Scientist: Our binder, a nanobody, covers a surface of strands, loops and one helix on translation initiation factor IF-3 from Clostridium, possibly a single domain of it.

The target sequence is: MKSKLITQKKFLVDGDKVKITVRFRGREIENSHVGRKILDHFVEKLGDVYIVEKPARQEGRNMIMILAPKRA

The starting nanobody is: QVQLVESGGGLVQAGGSLRLSCGASGTISSINVTGWYRQASGKQRELVASIFRGGRTYYADSVKGRFTISRDNAKNTVYLQMNSLKPEDTAVYYCKAASFRVDDLSEYWGQGTQVTVSS

Predicted complex (target, then binder):
Amino acid sequence: MKSKLITQKKFLVDGDKVKITVRFRGREIENSHVGRKILDHFVEKLGDVYIVEKPARQEGRNMIMILAPKRA
Amino acid sequence: QVQLVESGGGLVQAGGSLRLSCGASGTISSINVTGWYRQASGKQRELVASIFRGGRTYYADSVKGRFTISRDNAKNTVYLQMNSLKPEDTAVYYCKAASFRVDDLSEYWGQGTQVTVSS
């Protein structure tokens, strides 16, 4: 239900790692399941080549996840 | 905004070698990872090898020690050196690049190149 409350997704590349941030708009910062579903979608798309280094965690108006290269 | 063109496929006898090339053009500075995938007839597409912008590599167990992925940044080309080829390596090989921009994830595929390994 609360998809209108997400203002942006942001990707920050640091070497081989990717930080994915979902920012909530308004008062829905406690609605973490919406942000988690969005981030789970990226895990599904990228899971061939990335692993989740830091699981999705809400920090204020942001939900943040870090992906790192899959290891040999 | 990224175009990938594969080349280097063909027919080769078992034990032989081929080198595949994946040339990239467009907004290539945003590419984070390039991978080679293969799809044999009637099978699911599988990851064979990948190389990250920082140089880290990954190989599927079925090709370790036989295949080497590498990148020439001056030519914007990723290579897959395939040695000691087996009939089981017969497939269409695709390159794929994942590109991250501030608010977007884009994935790009080449059209594929056929590799056929005869016994």

What does that surface offer?

Colleague: A hydrophobic patch formed by the target's Phe11, Val13, Val18, Leu46 and Tyr50, with Asp16, Asp48, Val49 and the tail from Pro69 to Ala72 nearby. Every structure and outcome here is computed, not measured. Numbering runs sequentially along each chain, with no antibody scheme, and each step is compared with the incumbent, the best design so far.

Scientist: With S50D, is binding to the target tightened or loosened?

Colleague: Loosened, by the look of the prediction, so the starting design stays. Ser50 in CDR2 only grazes the target's Val49, as does aspartate. However, the binder's Val33 loses its contact with that valine, and its Tyr58 loses the target's Lys70. A charge beside a hydrophobic side chain may unsettle the surrounding fit.

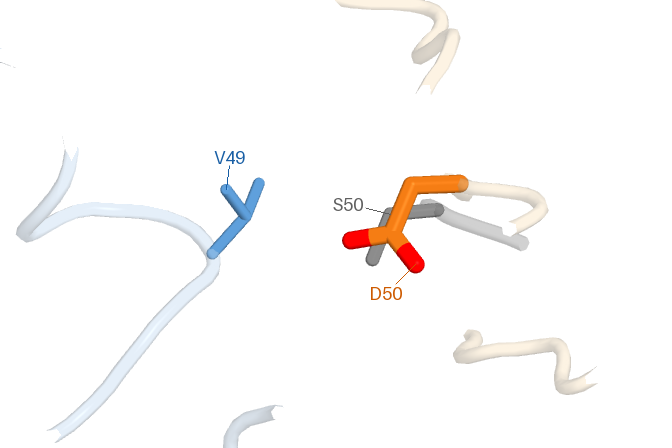
S50D near the target's Val49, with the old side chain gray, the new one orange and target residues blue. These views use one predicted model apiece and draw its polar contacts as dashes; the description keeps to bonds found in a majority of the models.

Scientist: What happens to binding in the G55L+F100P variant?

Colleague: It is predicted to fall sharply, and no reliable complex emerges. In the incumbent, Gly55 of CDR2 brushes the target's Asp16, while Phe100 of CDR3 lies across the hydrophobic patch. Proline would cover far less and constrain the loop, and leucine could strain a turn suited to glycine. Either might be responsible.

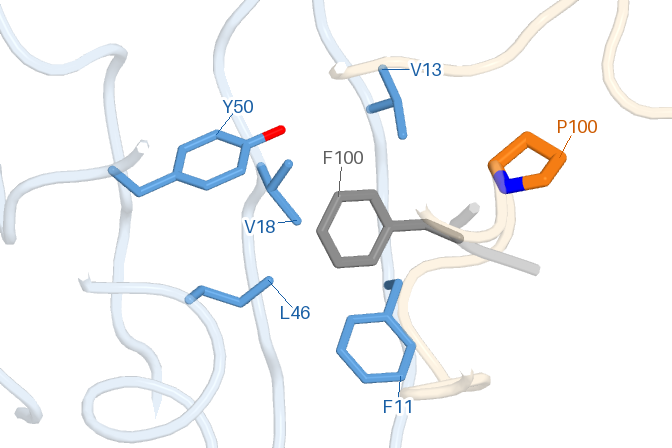
F100P laid onto the earlier design's pose, with the target's Phe11, Val13, Val18, Leu46 and Tyr50.

Scientist: Would you expect Y58F+F100R to destabilise the complex?

Colleague: Yes, severely: the prediction again finds no dependable arrangement. Tyr58 in CDR2, which rests against the target's Lys70, Arg71 and Ala72, loses only its hydroxyl. Arginine in place of Phe100 would bring a charge into the hydrophobic patch. I suspect that change more, though it isn't isolated.

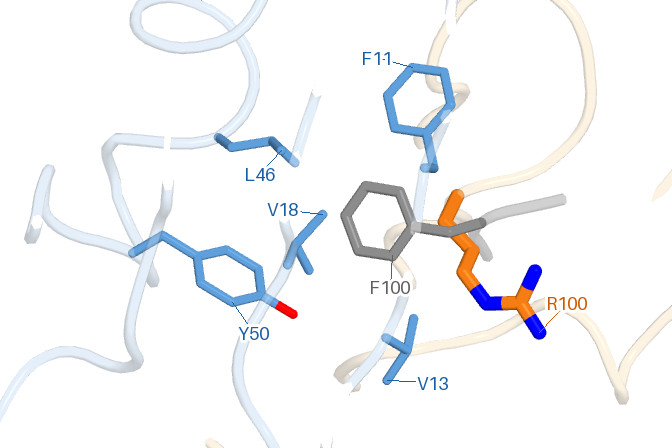
F100R with the target's Phe11, Val13, Val18, Leu46 and Tyr50.

Scientist: If we swap in R56Y, does the binder hold on any differently?

Colleague: Not really; the predicted hold is as before. Arg56 in CDR2 leans on the target's Pro69. Tyrosine keeps that contact, reaches the target's Asp16 and hydrogen-bonds to the backbone of its Lys70. The binder's Gly55 also gains a backbone hydrogen bond to that aspartate. The extra contacts bring no clear benefit, so arginine stays.

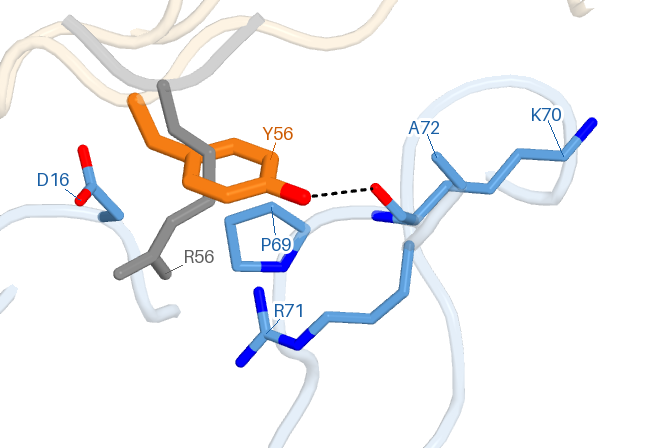
R56Y with the target's Asp16 and Pro69 through Ala72.

Scientist: Does G54S tighten or loosen binding?

Colleague: It tightens it in the model. Gly54 in CDR2 already hydrogen-bonds to the target's Asp16 through its backbone. Serine keeps that bond and adds one from its hydroxyl, while the binder's Arg56 gains a salt bridge to the same aspartate. A small donor seems well suited to this carboxylate. G54S joins the incumbent.

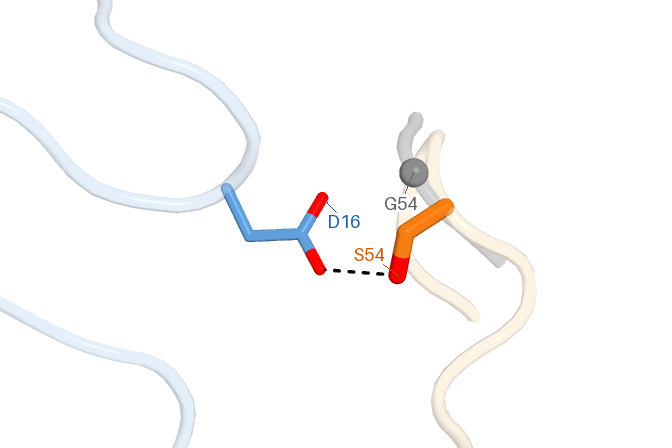
G54S beside the target's Asp16.

Scientist: What happens to binding with F52Y+Y58N?

Colleague: It is predicted to go up. Phe52 in CDR2 nestles among the target's Asp16, Val49, Tyr50 and Pro69. Tyrosine preserves that fit and adds hydrogen bonds to the backbone of the target's Val49 and Lys70. At binder position 58, asparagine trades the ring's contact with the tail for a hydrogen bond to that same lysine's backbone. Satisfying exposed backbone groups plausibly helps, though the credit can't be divided. Both replacements are carried forward.

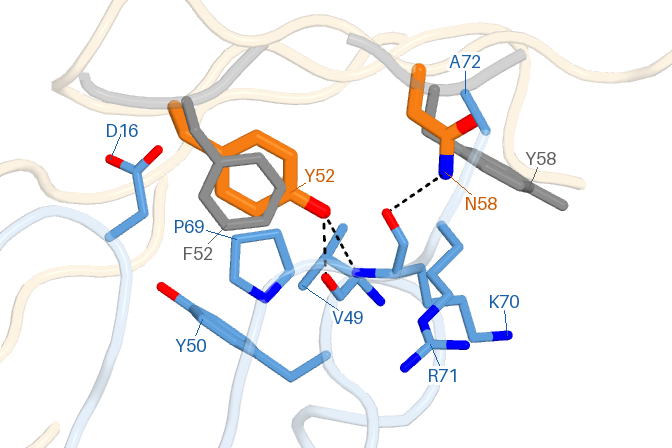
F52Y+Y58N with the target's Asp16, Val49, Tyr50 and Pro69 through Ala72.

Scientist: Would V102A+D104A destabilise the complex?

Colleague: No, its predicted stability stays about the same. Val102 in CDR3 forms a backbone-to-backbone hydrogen bond with the target's Phe11, which alanine can make too. Binder position 104 only skims that phenylalanine before and after. Elsewhere, the binder's Arg53 gains a backbone hydrogen bond to the target's Asp16, and framework Leu47 loses the target's Val49. The incumbent stands.

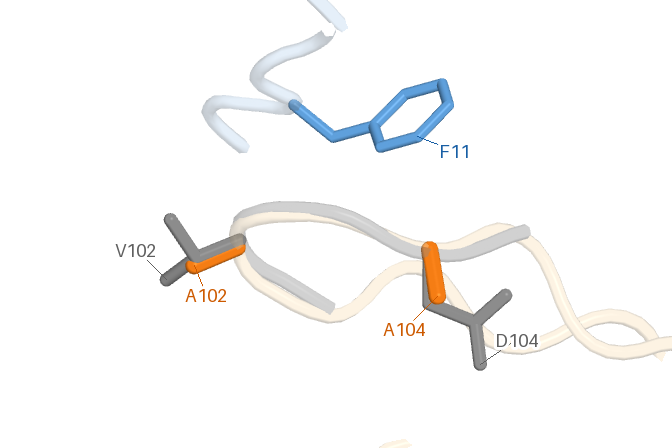
V102A+D104A near the target's Phe11.

Scientist: With V33A+L105Y swapped in, is the hold any different?

Colleague: Yes, it is predicted to be far weaker, with no trustworthy placement on the target. Val33 in CDR1 touches the target's Val49 and Tyr50, and Leu105 in CDR3 fits against its Phe11, Phe42, Lys45 and Leu46. Alanine could leave a gap, while tyrosine could be too bulky beside the helix. I can't separate the two, and neither is kept.

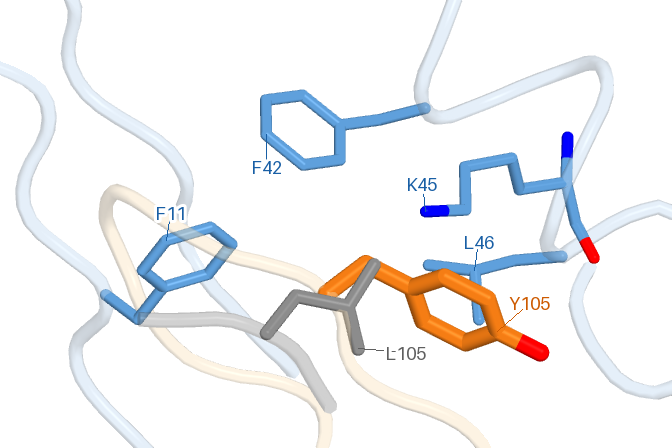
L105Y laid onto the earlier design's pose, with the target's Phe11, Phe42, Lys45 and Leu46.

Scientist: And Y52A: tighter or looser?

Colleague: Looser, going by the prediction. Without its ring and hydroxyl, binder position 52 touches only the target's Pro69 and loses its hydrogen bonds. The binder's Thr57 gains a backbone bond with the target's Ala72, and its Asn58 meets the target's Arg71, but these apparently don't compensate. This site seems to want a ring filling it, so Tyr52 stays.

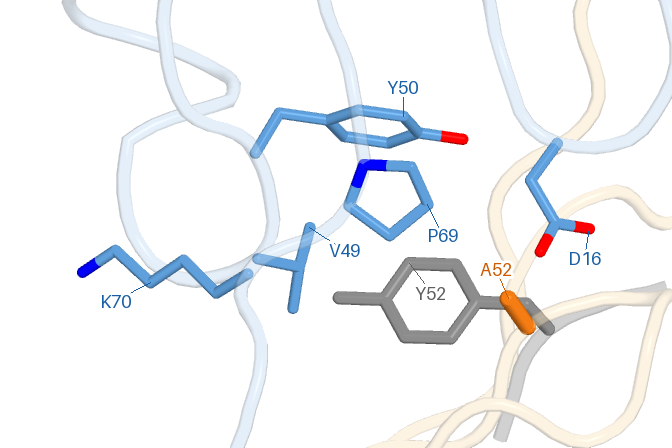
Y52A with the target's Asp16, Val49, Tyr50, Pro69 and Lys70.

Scientist: What does R56D do to binding?

Colleague: It likely stays put, according to the model. In this incumbent, Arg56 rests on the target's Pro69 without the earlier salt bridge. Aspartate gives up that contact and puts a negative charge near the target's Asp16. The contacts don't explain why that goes unpenalised, but with tyrosine also neutral, the position looks tolerant. Arginine remains.

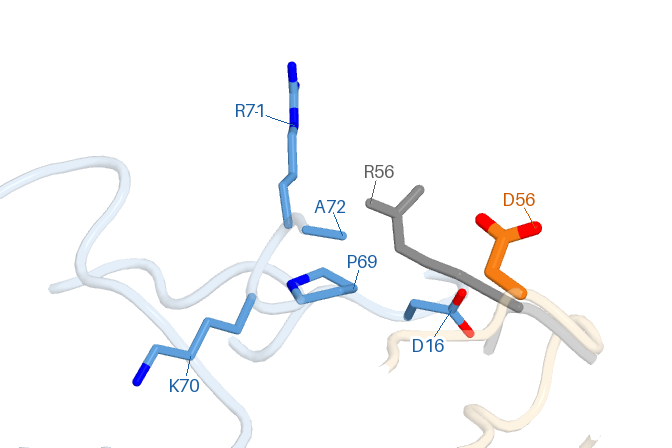
R56D with the target's Asp16 and Pro69 through Ala72.

Scientist: Would you expect A98I+L105M to destabilise the complex?

Colleague: No, it is predicted to be stabilised. Ala98 in CDR3 makes no lasting contact, whereas isoleucine reaches the target's Leu46. Methionine at binder position 105 keeps leucine's partners, the target's Phe11, Phe42, Lys45 and Leu46. The binder's Arg53 also gains a backbone bond to the target's Asp16, and its Leu47 loses the target's Val49, but those shifts accompanied a neutral step earlier. Fuller hydrophobic packing against the helix is the likelier explanation. The pair enters the incumbent, with neither tested alone.

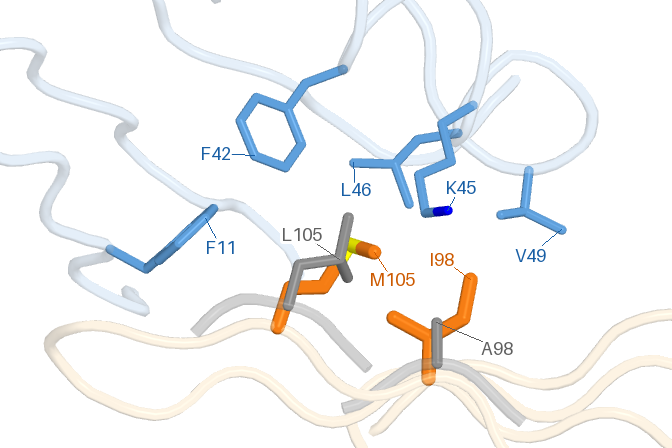
A98I+L105M with the target's Phe11, Phe42, Lys45, Leu46 and Val49.

Scientist: If we swap in T57L+V102A, does the binder hold on differently?

Colleague: Not appreciably, in the prediction. Thr57 in CDR2 has no consistent partner, and leucine merely brushes the target's Ala72. Alanine at binder position 102 again preserves the backbone bond with the target's Phe11. Neither is adopted.

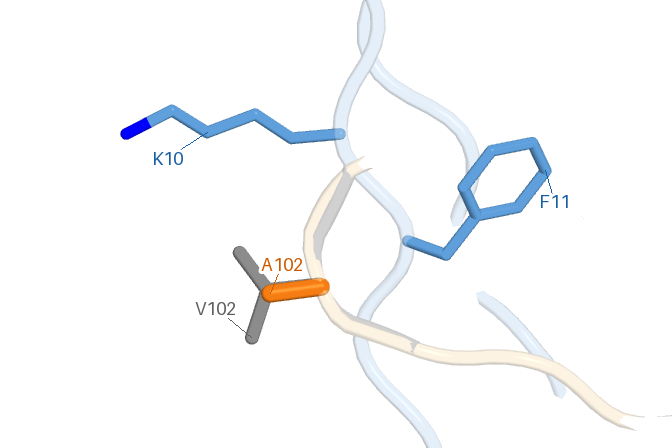
V102A with the target's Lys10 and Phe11.

Scientist: With I31L+R101T, is binding tightened or loosened?

Colleague: Seemingly neither, as modelled, so the incumbent stays. Position 31 in CDR1 makes no stable contact as isoleucine or leucine. Position 101 in CDR3 only glances off the target's Phe11, whether arginine or threonine, so there is little interaction to lose.

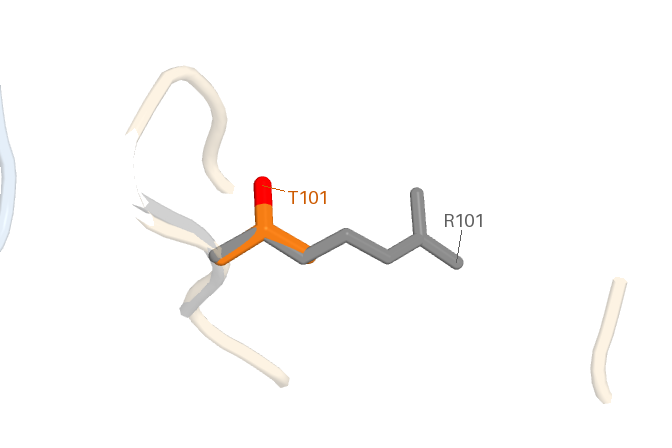
R101T, with no target residue close enough to be drawn.

Scientist: What happens to binding in the R101T+D104A variant?

Colleague: It is expected to stay level, and the incumbent is retained. Both CDR3 positions remain at the fringe of the target's Phe11. Removing a positive and a negative side chain together leaves the net charge unchanged, and neither has a salt bridge with the target to break.

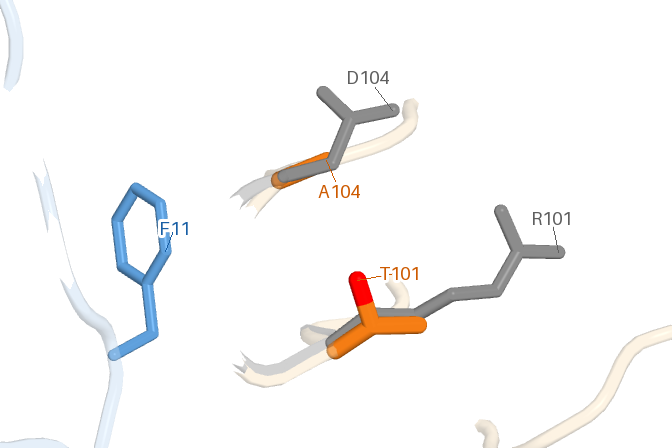
R101T+D104A near the target's Phe11.

Scientist: Would R101T alone destabilise the complex?

Colleague: No, computed stability holds steady, and arginine is kept. The faint contact with the target's Phe11 persists. This suggests that the paired replacements weren't masking an effect at binder position 101, and that its positive charge is dispensable.

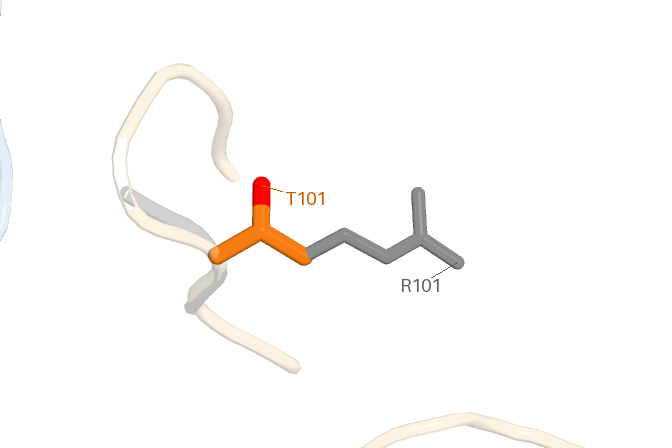
R101T, with no target residue near enough to show.

Scientist: Does V102A by itself change the hold?

Colleague: Not really; it is predicted to be much the same, so valine stays. The hydrogen bond to the target's Phe11 survives. Since it joins backbone to backbone, trimming the side chain should cost little as long as the loop keeps its shape.

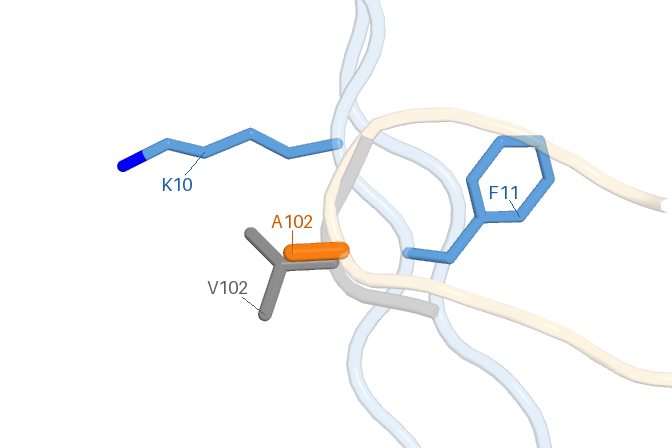
V102A beside the target's Lys10 and Phe11.

Scientist: Is binding tighter or looser with R101T+V102A?

Colleague: Neither, by the look of the model. Threonine still skims the target's Phe11, and alanine still bonds to its backbone. Both neighbours following the binder's Phe100 can apparently shrink together without consequence. The incumbent is unchanged.

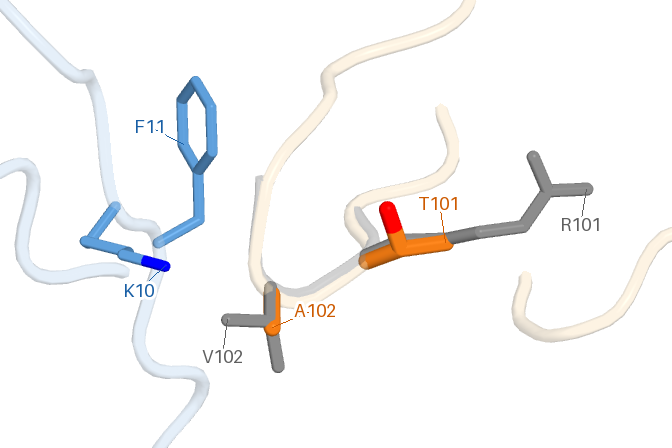
R101T+V102A with the target's Lys10 and Phe11.

Scientist: What happens to binding with I31L alone?

Colleague: The prediction has it staying put, and isoleucine remains. The replacement moves a branch on a CDR1 side chain that doesn't steadily engage the target in either form. Belonging to a CDR doesn't guarantee a role at the interface.

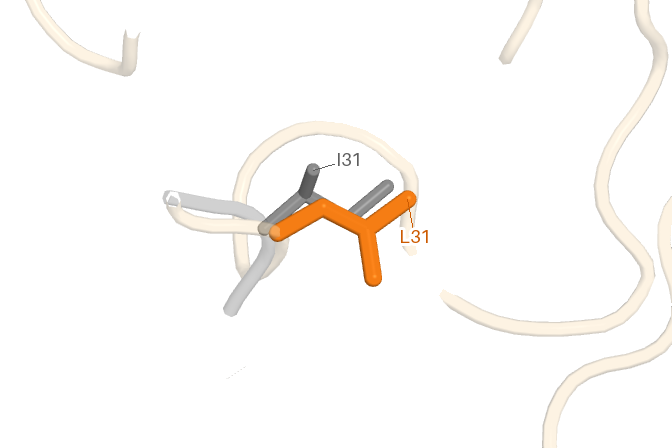
I31L, with no target residue within drawing range.

Scientist: Would you expect T57L to destabilise the complex?

Colleague: No, predicted stability is about the same, so threonine stays. Here neither side chain keeps up a contact, and even leucine's earlier brush with the target's Ala72 is absent. Extra hydrophobic bulk seems to offer nothing without a surface to bury it against.

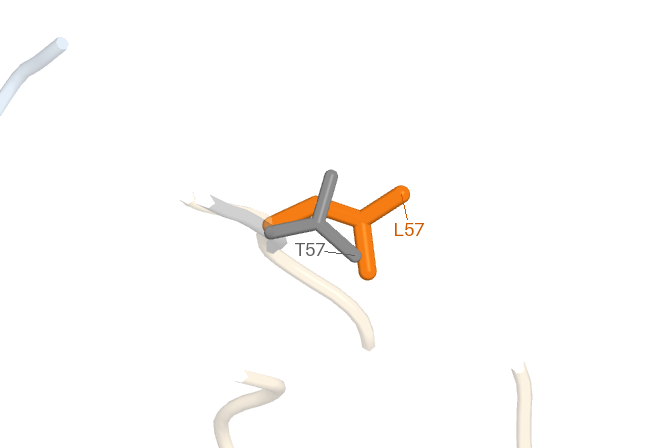
T57L, with no target residue close enough to appear.

Scientist: Which design comes out best overall?

Colleague: The one carrying F52Y+G54S+Y58N+A98I+L105M. It is predicted to bind far better than the start, with a confidently modelled interface.

Its sequence is: QVQLVESGGGLVQAGGSLRLSCGASGTISSINVTGWYRQASGKQRELVASIYRSGRTNYADSVKGRFTISRDNAKNTVYLQMNSLKPEDTAVYYCKAISFRVDDMSEYWGQGTQVTVSS

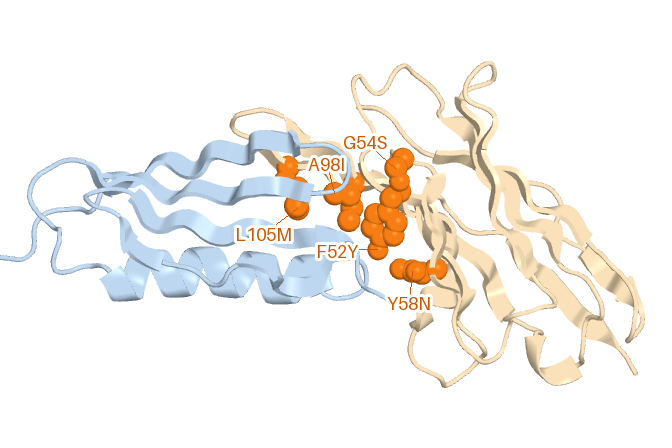
The whole final complex, with the target pale blue, the binder pale orange and side chains that differ from the start as orange spheres.

Scientist: So what does this target want from a binder?

Colleague: The predictions favor hydrophobic coverage by CDR3: Phe100 on the patch around the target's Phe11 and Tyr50, with Ile98 and Met105 against the helix at the target's Leu46. In CDR2 they favor an aromatic ring at 52 and a small hydrogen-bond donor at 54 for the target's Asp16, with Tyr52 and Asn58 together bonding to exposed target backbone.

Around that core, the binder's Val33 covers the target's Val49 and Tyr50, its framework Tyr37 and Leu47 meet the target's Asp48, and its Glu107 forms a salt bridge with the target's Lys45. Binder position 102 contributes through its backbone, while 31, 56, 57, 101 and 104 tolerate the replacements tried.

The predictions argue against aspartate at binder position 50 and against stripping the ring from 52. Proline or arginine at 100, leucine at 55, alanine at 33 and tyrosine at 105 are also best avoided, as is phenylalanine at 58 until tested alone, though the evidence against each of these comes only from paired replacements.